# Designing a helical minibinder against an HD domain: where the interface is strict and where it bends

The target is an HD domain-containing protein from Acidobacteriota, a member of a family named for its conserved histidine and aspartate residues. The binder is an 85-residue minibinder built from helices. Everything below, structures and effects alike, is a likely but unverified prediction from a structural model, not a measurement.

Target sequence: MLRAIASICYSEHTPAMNYDLNFEYLIARLRPQLDEPQIAKVQHAYEVAQTAHSGQTRDEGTPYIVHPVRVAVSLVDELGLYSPTLVCSALLHDVIEDSDVTREDIERMFDEEIAEVVWLLTKLEEVSLREYLGRIEAAAHTGAPIVKLCDRLDNMRSV

Starting binder sequence: QLRELLEELVEAFRNGGGDPDKIVEALYKLIRQAIEDSGQDDWEKSSQVIELILALLKFLDAIDDDDADEDEVEEFLQKILEVVQ

Co-folded model of the target and the binder:
């Protein structure tokens, strides 16, 4: 599934909205599970992440936003997890590191639960897991560890 | 069920030549089954699910470490076995 979407996105003359196909897929998977306000929250998180990563690319040349969307898709497709908090946190997980958006901005735009998960994930990028393990264990109730795991597994998959 | 899926992970790591895609597939199967076994609604409160996620993160950290030796990686696999029993 993700490979087929990536193939479509690699066309030399592909319009910009083809990158939205991965997110449209995510929304289609969430819609049977989430109510309208929850879908709107996920849409808002995508828009914030898309803006924050504007002009950024991964090493393989695709827009950076593709990675957070794949992490969110992995929560749904691989693990059967439809939590708006986890999905939004996956979409936003690099926003603090890669833009001017702060934890306080995320809290205001969304809520404290999402802001805490994104903050914990940002901190995990700064230190080794061995050094941060006690903090991640104490925060396990937030779902930050599962989002980090999906992030790591997305990075391991063939690029 | 978890033990069988752990055997798939061990096989992917040892007999698949460390193929990342096979390891990822095996890891997702293991995590998903643990979440389903916990009842799914409050999986974040299941000590087994949380311990498994943390053990898998440590395992992934170990296999990414260029300096990690085989004994260290096997130690993390053994910790995963303890969690899934």
């Amino acid at each position: 599934m993700l490979r087929a979407i990536a193939s479509i996105c690699y066309s030399e003359h592909t319009p910009a909205m083809n990158y939205d196909l991965n997110f449209e897929y995510l929304i289609a998977r969430l819609r049977p599970q989430l109510d309208e306000p929850q879908i709107a929250k996920v849409q808002h998180a995508y828009e914030v992440a898309q803006t924050a990563h504007s002009g950024q690319t991964r090493d393989e040349g695709t827009p950076y936003i593709v990675h957070p969307v794949r992490v969110a898709v992995s929560l749904v497709d691989e693990l059967g997890l439809y939590s708006p908090t986890l999905v939004c946190s996956a979409l936003l997980h690099d926003v603090i590191e890669d833009s001017d958006v702060t934890r306080e901005d995320i809290e205001r735009m969304f809520d404290e639960e999402i802001a805490e998960v994104v903050w914990l994930l940002t901190k995990l990028e700064e230190v080794s897991l061995r050094e941060y393990l006690g903090r991640i264990e104490a925060a396990a109730h937030t779902g930050a560890p599962i989002v980090k795991l999906c992030d790591r597994l997305d990075n391991m998959r063939s690029v | 069920q978890l033990r069988e899926l752990l055997e798939e992970l061990v096989e992917a790591f040892r007999n698949g030549g460390g193929d990342p895609d096979k390891i990822v597939e095996a890891l997702y199967k293991l995590i998903r089954q643990a979440i389903e076994d916990s009842g799914q609604d409050d999986w974040e409160k299941s000590s087994q699910v949380i311990e498994l996620i943390l053990a898998l993160l440590k395992f992934l950290d170990a296999i990414d470490d260029d300096d990690a030796d085989e004994d260290e990686v096997e130690e993390f696999l053994q910790k995963i076995l303890e969690v899934v029993q």

## How the starting design sits

Two binder helices do most of the work. Helix 2 lays P20, I23, V24, L27, Y28 and I31 along a greasy strip of the target made of M156, L153, L149 and L79. At its start, D21 hydrogen-bonds to the backbone of the target's S158; further along, R32 does the same with the backbone of D77 and E78. Helix 3 brings I50, I53, L54, L56, L57 and L60 against the target's A140, P145, I146, L149 and M156, among others, while D64, just beyond it, forms a salt bridge with R152. The loop between these helices adds W43, which rests on L81 and I146, and E44, which touches H141.

## Helix 3 over K148 and L149

Step 1 was L57R, a replacement in the middle of helix 3. It is predicted to bind far more weakly than the starting design, which therefore stayed the current lead. L57 had nestled against the target's K148 and L149. R57 gave up both and reached Y132 instead, with its positive charge close to the target's R152. A likely reason is that repulsion between like charges, in a spot that had held a greasy side chain.

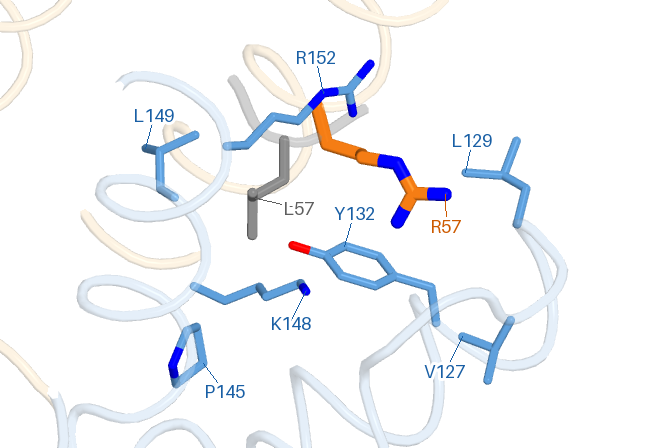
Close-up of L57R, with the old side chain in gray, the new one in orange and the target's residues, including K148, L149 and R152, in blue. Only one of the repeated predictions is pictured each time, with dashes for its possible hydrogen bonds; the text counts only contacts that most of the models share.

Step 2 paired D21V, at the start of helix 2, with L57Y. The pair is predicted to destabilize the complex severely, and the lead did not change. Y57 itself looked well occupied: it kept K148 and L149, added Y132 and I136, and hydrogen-bonded to the backbone of the target's P145. The visible losses were on helix 2. V21 cannot make the hydrogen bond that D21 made to the backbone of S158, and P20 and I23 came away from M156. That lost bond may be part of the cause, but the two replacements were not tested separately.

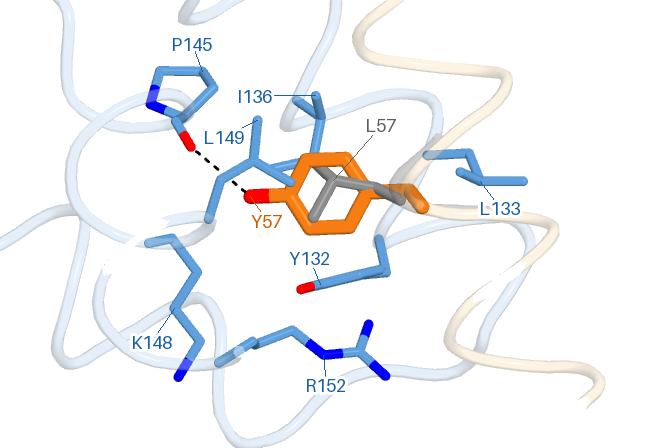
Close-up of L57Y, with the target's Y132, I136, P145, K148 and L149 among the residues drawn.

## Both helices around L149 and L153

Step 3 combined Y28D and I35W, both on helix 2. Predicted binding became much weaker, so the starting design was kept. Y28 had covered the target's E78, L79, L153 and R157, and I35 had touched L81. The model could not place the altered binder reliably, so there are no new contacts to compare. An aspartate at 28 would put a small, negatively charged group among greasy residues and near the acidic E78, which probably hurts. How much I35W contributed is unknown.

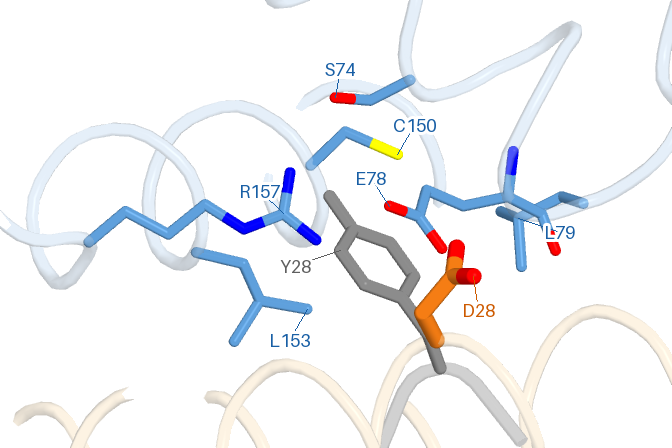
Close-up of Y28D, laid onto the pose of the earlier design, with the target's E78, L79, L153 and R157 among the residues drawn.

Step 4 was L56T, on helix 3. This replacement is predicted to bind more tightly, and it was carried forward as the new lead. T56 still touched the target's L149, as L56 had. Around it, L57 gained a contact with R152, while L27 let go of L153 and R32 lost its hydrogen bond to the backbone of E78, keeping the one to D77. The contacts do not account for the gain. They show only that a smaller, more polar side chain is tolerated against L149.

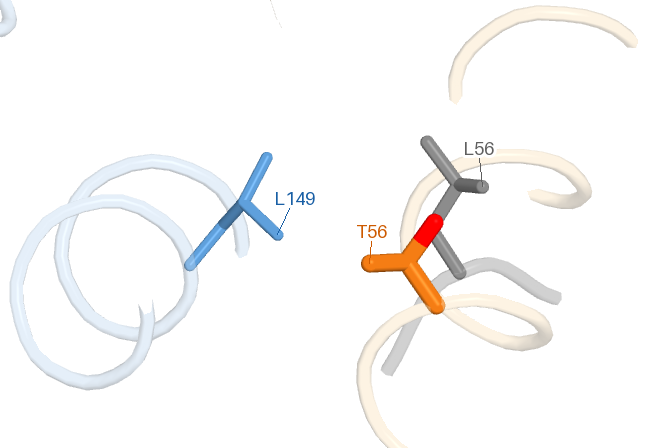
Close-up of L56T beside the target's L149.

## Along helix 2, from M156 to D77

Step 5 was E25D, a swap of one acid for a shorter one on helix 2. It is predicted to bind about as tightly as the L56T lead, which stayed in place. E25 had no lasting partner on the target, whereas D25 formed a salt bridge with R157. On paper that is a gain, yet the prediction hardly moved. One plausible reading is that both charged groups had to give up water to pair, which would cancel much of the benefit.

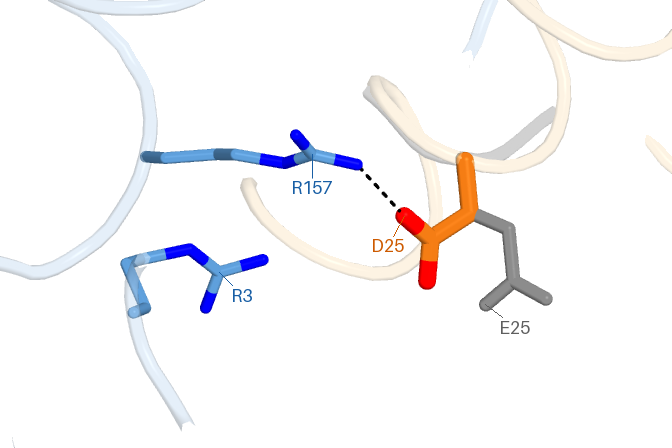
Close-up of E25D, with the target's R3 and R157.

Step 6 brought in I23F and R32P together, again on helix 2. The double change is predicted to weaken binding greatly, and the lead was retained. I23 had leaned on M156, but F23 found no stable partner. P32 still touched L79 but lost the hydrogen bond R32 had made to the backbone of D77. D21 also lost its bond to the backbone of S158, although E25 picked up a salt bridge with R157. Proline fits poorly in the middle of a helix, so R32P is a reasonable suspect, though I23F cannot be cleared.

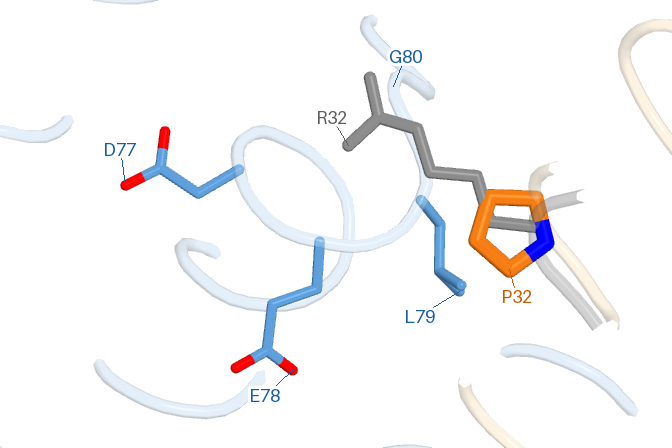
Close-up of R32P, with the target's D77, E78, L79 and G80.

Step 7 was P20M, at the start of helix 2. Predicted affinity stayed about the same, and so did the lead. M20 kept the contact with the target's M156 that P20 had made. Nearby, L60 moved onto M156 as I23 and V24 left it, and Y28 lost C150. One greasy side chain replaced another here, which may be why so little changed.

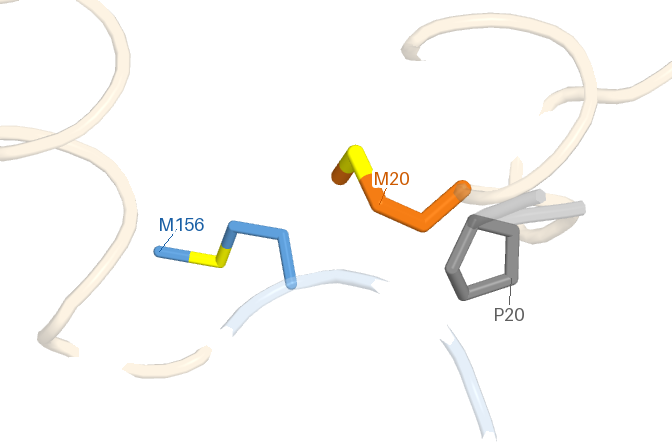
Close-up of P20M beside the target's M156.

## Positions 28, 54 and 61

Step 8 joined Y28F on helix 2 with L54M on helix 3. Together they are predicted to stabilize the complex, and both were added to L56T in the new lead. F28 differs from Y28 only by the missing hydroxyl. It kept E78, L79 and L153, gained S74, and gave up C150 and R157. M54 exchanged I136 for L133 and P145 while holding on to E137. Elsewhere, K58 formed a salt bridge with the target's E137, L27 regained L153, and W43 reached G143; L57 lost I136 and L60 lost L153. Dropping a polar group from a largely greasy pocket could help, but the pair was tested only together, so neither replacement can claim the gain.

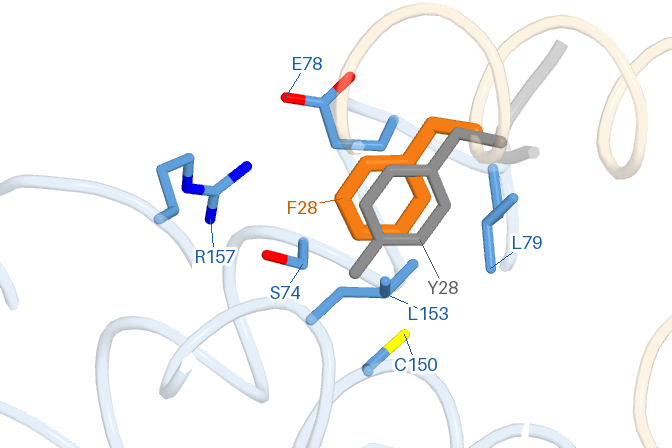
Close-up of Y28F, with the target's S74, E78, L79, C150, L153 and R157.

Step 9 was D61N, on helix 3. Its predicted binding matched that of the lead, which was left as it was. D61 had touched the target's L129 and formed a salt bridge with R152. N61 kept L129 and made a hydrogen bond to R152 in place of the salt bridge. I35 also lost its contact with L79. Since asparagine is about the size of aspartate and still polar, the hydrogen bond may have been an adequate substitute for the charge pair.

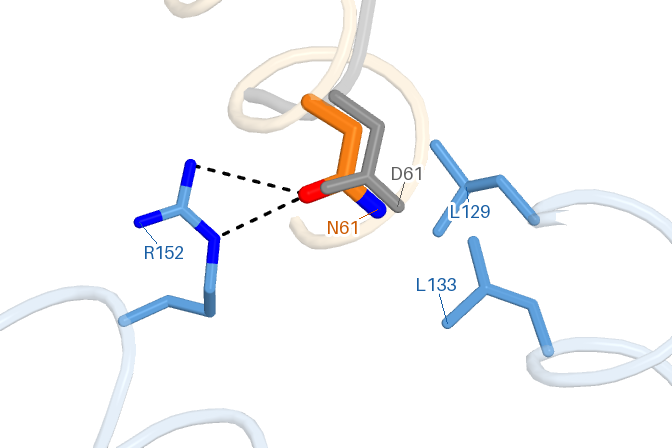
Close-up of D61N, with the target's L129, L133 and R152.

## The loop and the end of helix 2

Step 10 was E44K, in the loop before helix 3. Reversing this charge is predicted to leave binding roughly unchanged, and the lead stood. K44 stayed against the target's H141, as E44 had, and added G143. W43 traded G143 for L86, and Q40 lost a hydrogen bond to the backbone of G80. Neither E44 nor K44 formed a salt bridge with the target, which may be why the sign of the charge mattered so little.

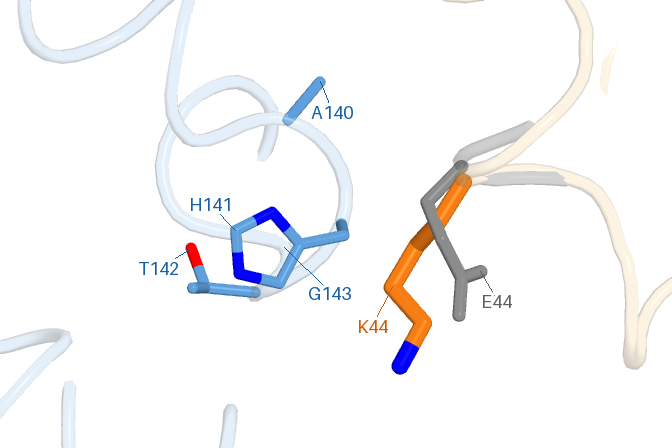
Close-up of E44K, with the target's A140, H141, T142 and G143.

Step 11 put I35V, near the end of helix 2, together with the same E44K. Again the predicted strength was about that of the lead, and nothing was carried forward. I35 had covered L79 and L81; the smaller V35 made only light contact with L81 and I146. K44 sat on H141 and G143 as before, W43 gained L86, and L57 lost L149. The likely explanation is that I35 sits at the edge of the contact area, where a slightly smaller greasy residue costs little.

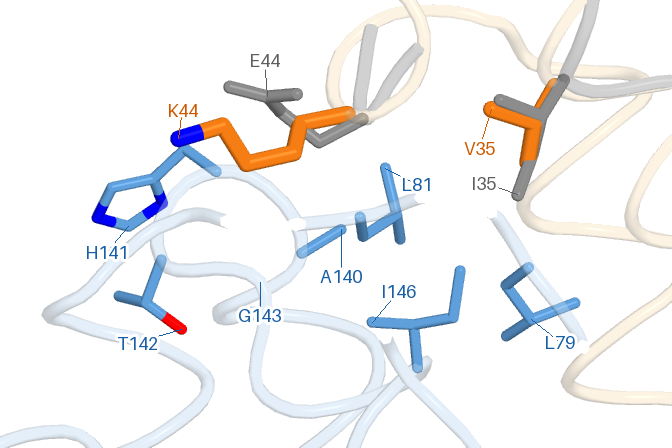
Close-up of E44K and I35V, with the target's L79, L81, H141, G143 and I146 among the residues drawn.

Step 12 tested I35V alone. It too is predicted to bind about as well as the lead, which did not change. V35 had the same faint contacts with L81 and I146, and L57 again lost L149. With E44K absent, the result shows that the shorter side chain is tolerated in its own right, and that E44K had not been hiding a penalty.

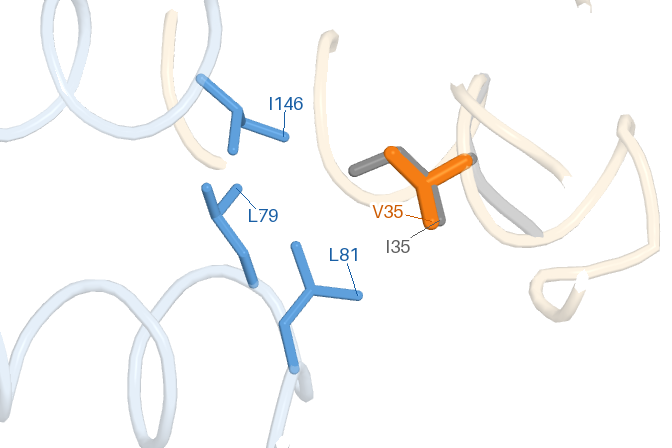
Close-up of I35V, with the target's L79, L81 and I146.

## The loop again, with helix 3

Step 13 combined S46D, in the loop, with L57I on helix 3. The pair is predicted to bind far more weakly, so the lead was kept. Position 46 had no stable target contact before or after. I57 kept K148 and L149 but swapped R152 for L133. I35 lost both L79 and L81, and Q40 lost its bond to the backbone of G80, while L60 gained L153 and I63 gained M156. Isoleucine is as greasy as leucine but branches closer to the backbone, so shape may matter at 57. S46D may share the blame.

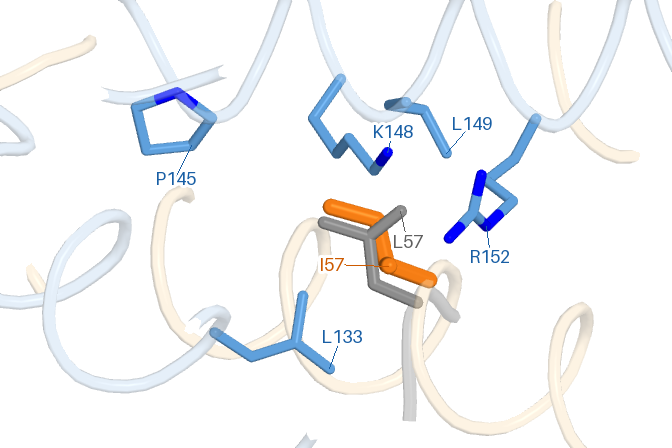
Close-up of L57I, with the target's L133, P145, K148, L149 and R152.

Step 14 was D41L, in the same loop. This single replacement is predicted to destabilize the complex strongly, and the lead remained. Neither D41 nor L41 touched the target. The differences appeared far away on helix 2, where P20 and I23 lost M156 and V24 lost L153, while F28 gained L149. The contacts give no direct cause; a greasy residue in place of a charged one may have upset the binder itself.

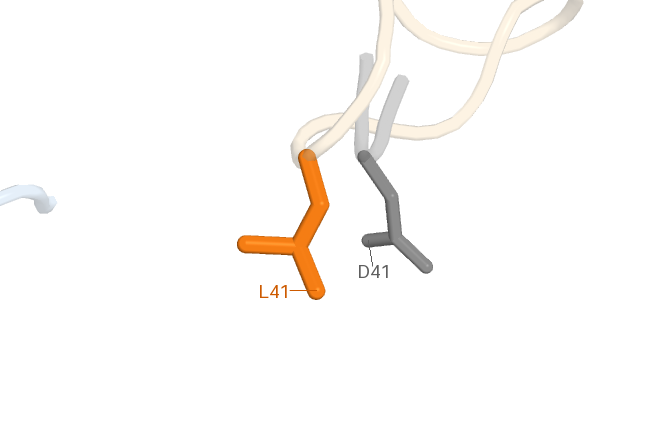
Close-up of D41L, where no target residue is close enough to be drawn.

Step 15 joined I31M, in the middle of helix 2, with E44L in the loop. Predicted binding was again about equal to the lead's, and neither change was adopted. M31 kept L79 and L149 and added I146. L44 stayed against H141, and W43 exchanged G143 for L86. Both positions kept their main contacts, which fits the small effect.

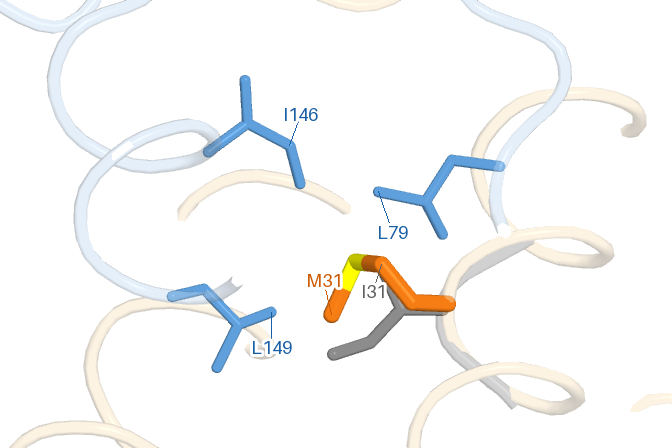
Close-up of I31M, with the target's L79, I146 and L149.

## Helix 1 and the middle of helix 2

Step 16 was V10E, on helix 1. It is predicted to bind about as tightly as the lead, which stayed the same. Neither V10 nor E10 had a stable contact with the target, so a change from greasy to charged had little at the interface to disturb.

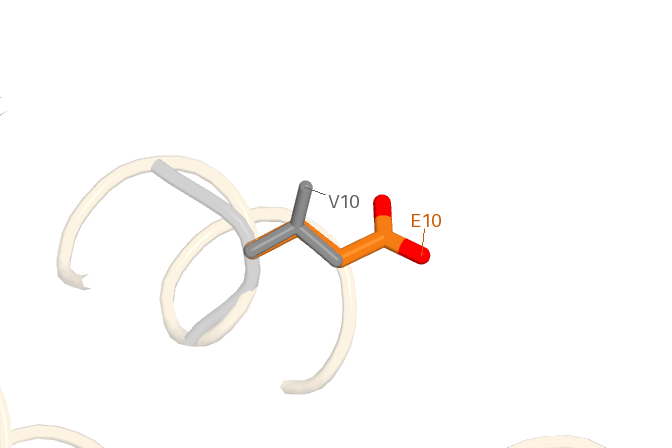
Close-up of V10E, where no target residue is close enough to be drawn.

Step 17 was I31F, back on helix 2. Here as well, predicted binding was little different, and the lead was not replaced. F31 kept L149 but lost the contact I31 had made with L79. The side chain stayed greasy, and that may be what this position chiefly needs.

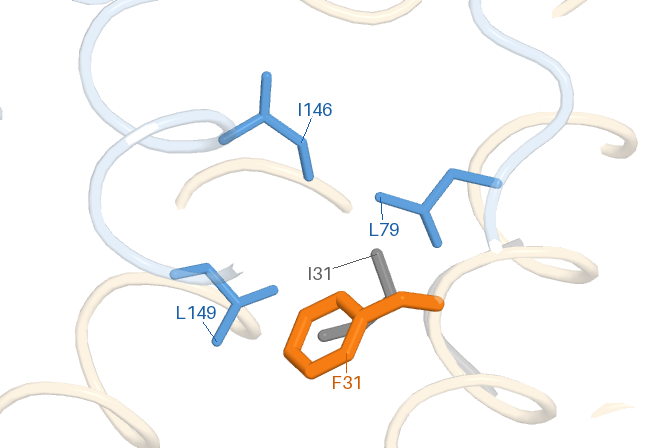
Close-up of I31F, with the target's L79, I146 and L149.

## The final design

The best design overall was the one from step 8, carrying Y28F, L54M and L56T. It is predicted to bind more tightly than the starting design.

Final binder sequence: QLRELLEELVEAFRNGGGDPDKIVEALFKLIRQAIEDSGQDDWEKSSQVIELIMATLKFLDAIDDDDADEDEVEEFLQKILEVVQ

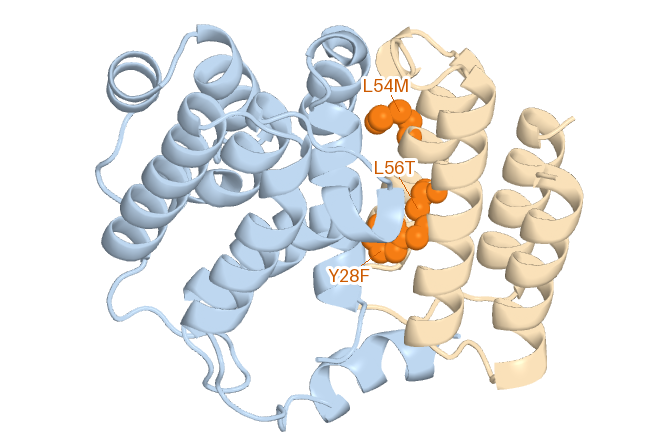
The whole final complex, with the target in pale blue, the binder in pale orange and the side chains that differ from the start shown as orange spheres.

## What this target wants from a binder

The predictions favor a greasy helix 2 laid along the target's L79, L149, L153 and M156. Position 28 suits an aromatic residue: phenylalanine was part of a gain, and aspartate part of a large loss. Positions 20, 31 and 35 need to be greasy but accept several shapes, though tryptophan at 35 was seen only in a failing pair. The polar ends of the helix deserve care. D21 and R32 hydrogen-bond to the target's backbone, and the combinations that replaced either one fared badly, without proving which change was at fault.

On helix 3, leucine is the safest choice at 57, facing K148, L149 and R152. Arginine alone was predicted to be very harmful there, and tyrosine and isoleucine each failed alongside another change. Threonine is favored at 56, methionine at 54 is promising but was tested only with Y28F, and position 61 can pair with R152 as either aspartate or asparagine.

In the loop, position 44 tolerates acidic, basic or greasy side chains against H141. Position 41 is a warning: it touches nothing on the target, yet leucine there was predicted to be costly. The things to avoid, then, are a positive charge at 57, a greasy residue at 41 and, more tentatively, an acid at 28 or a proline within helix 2.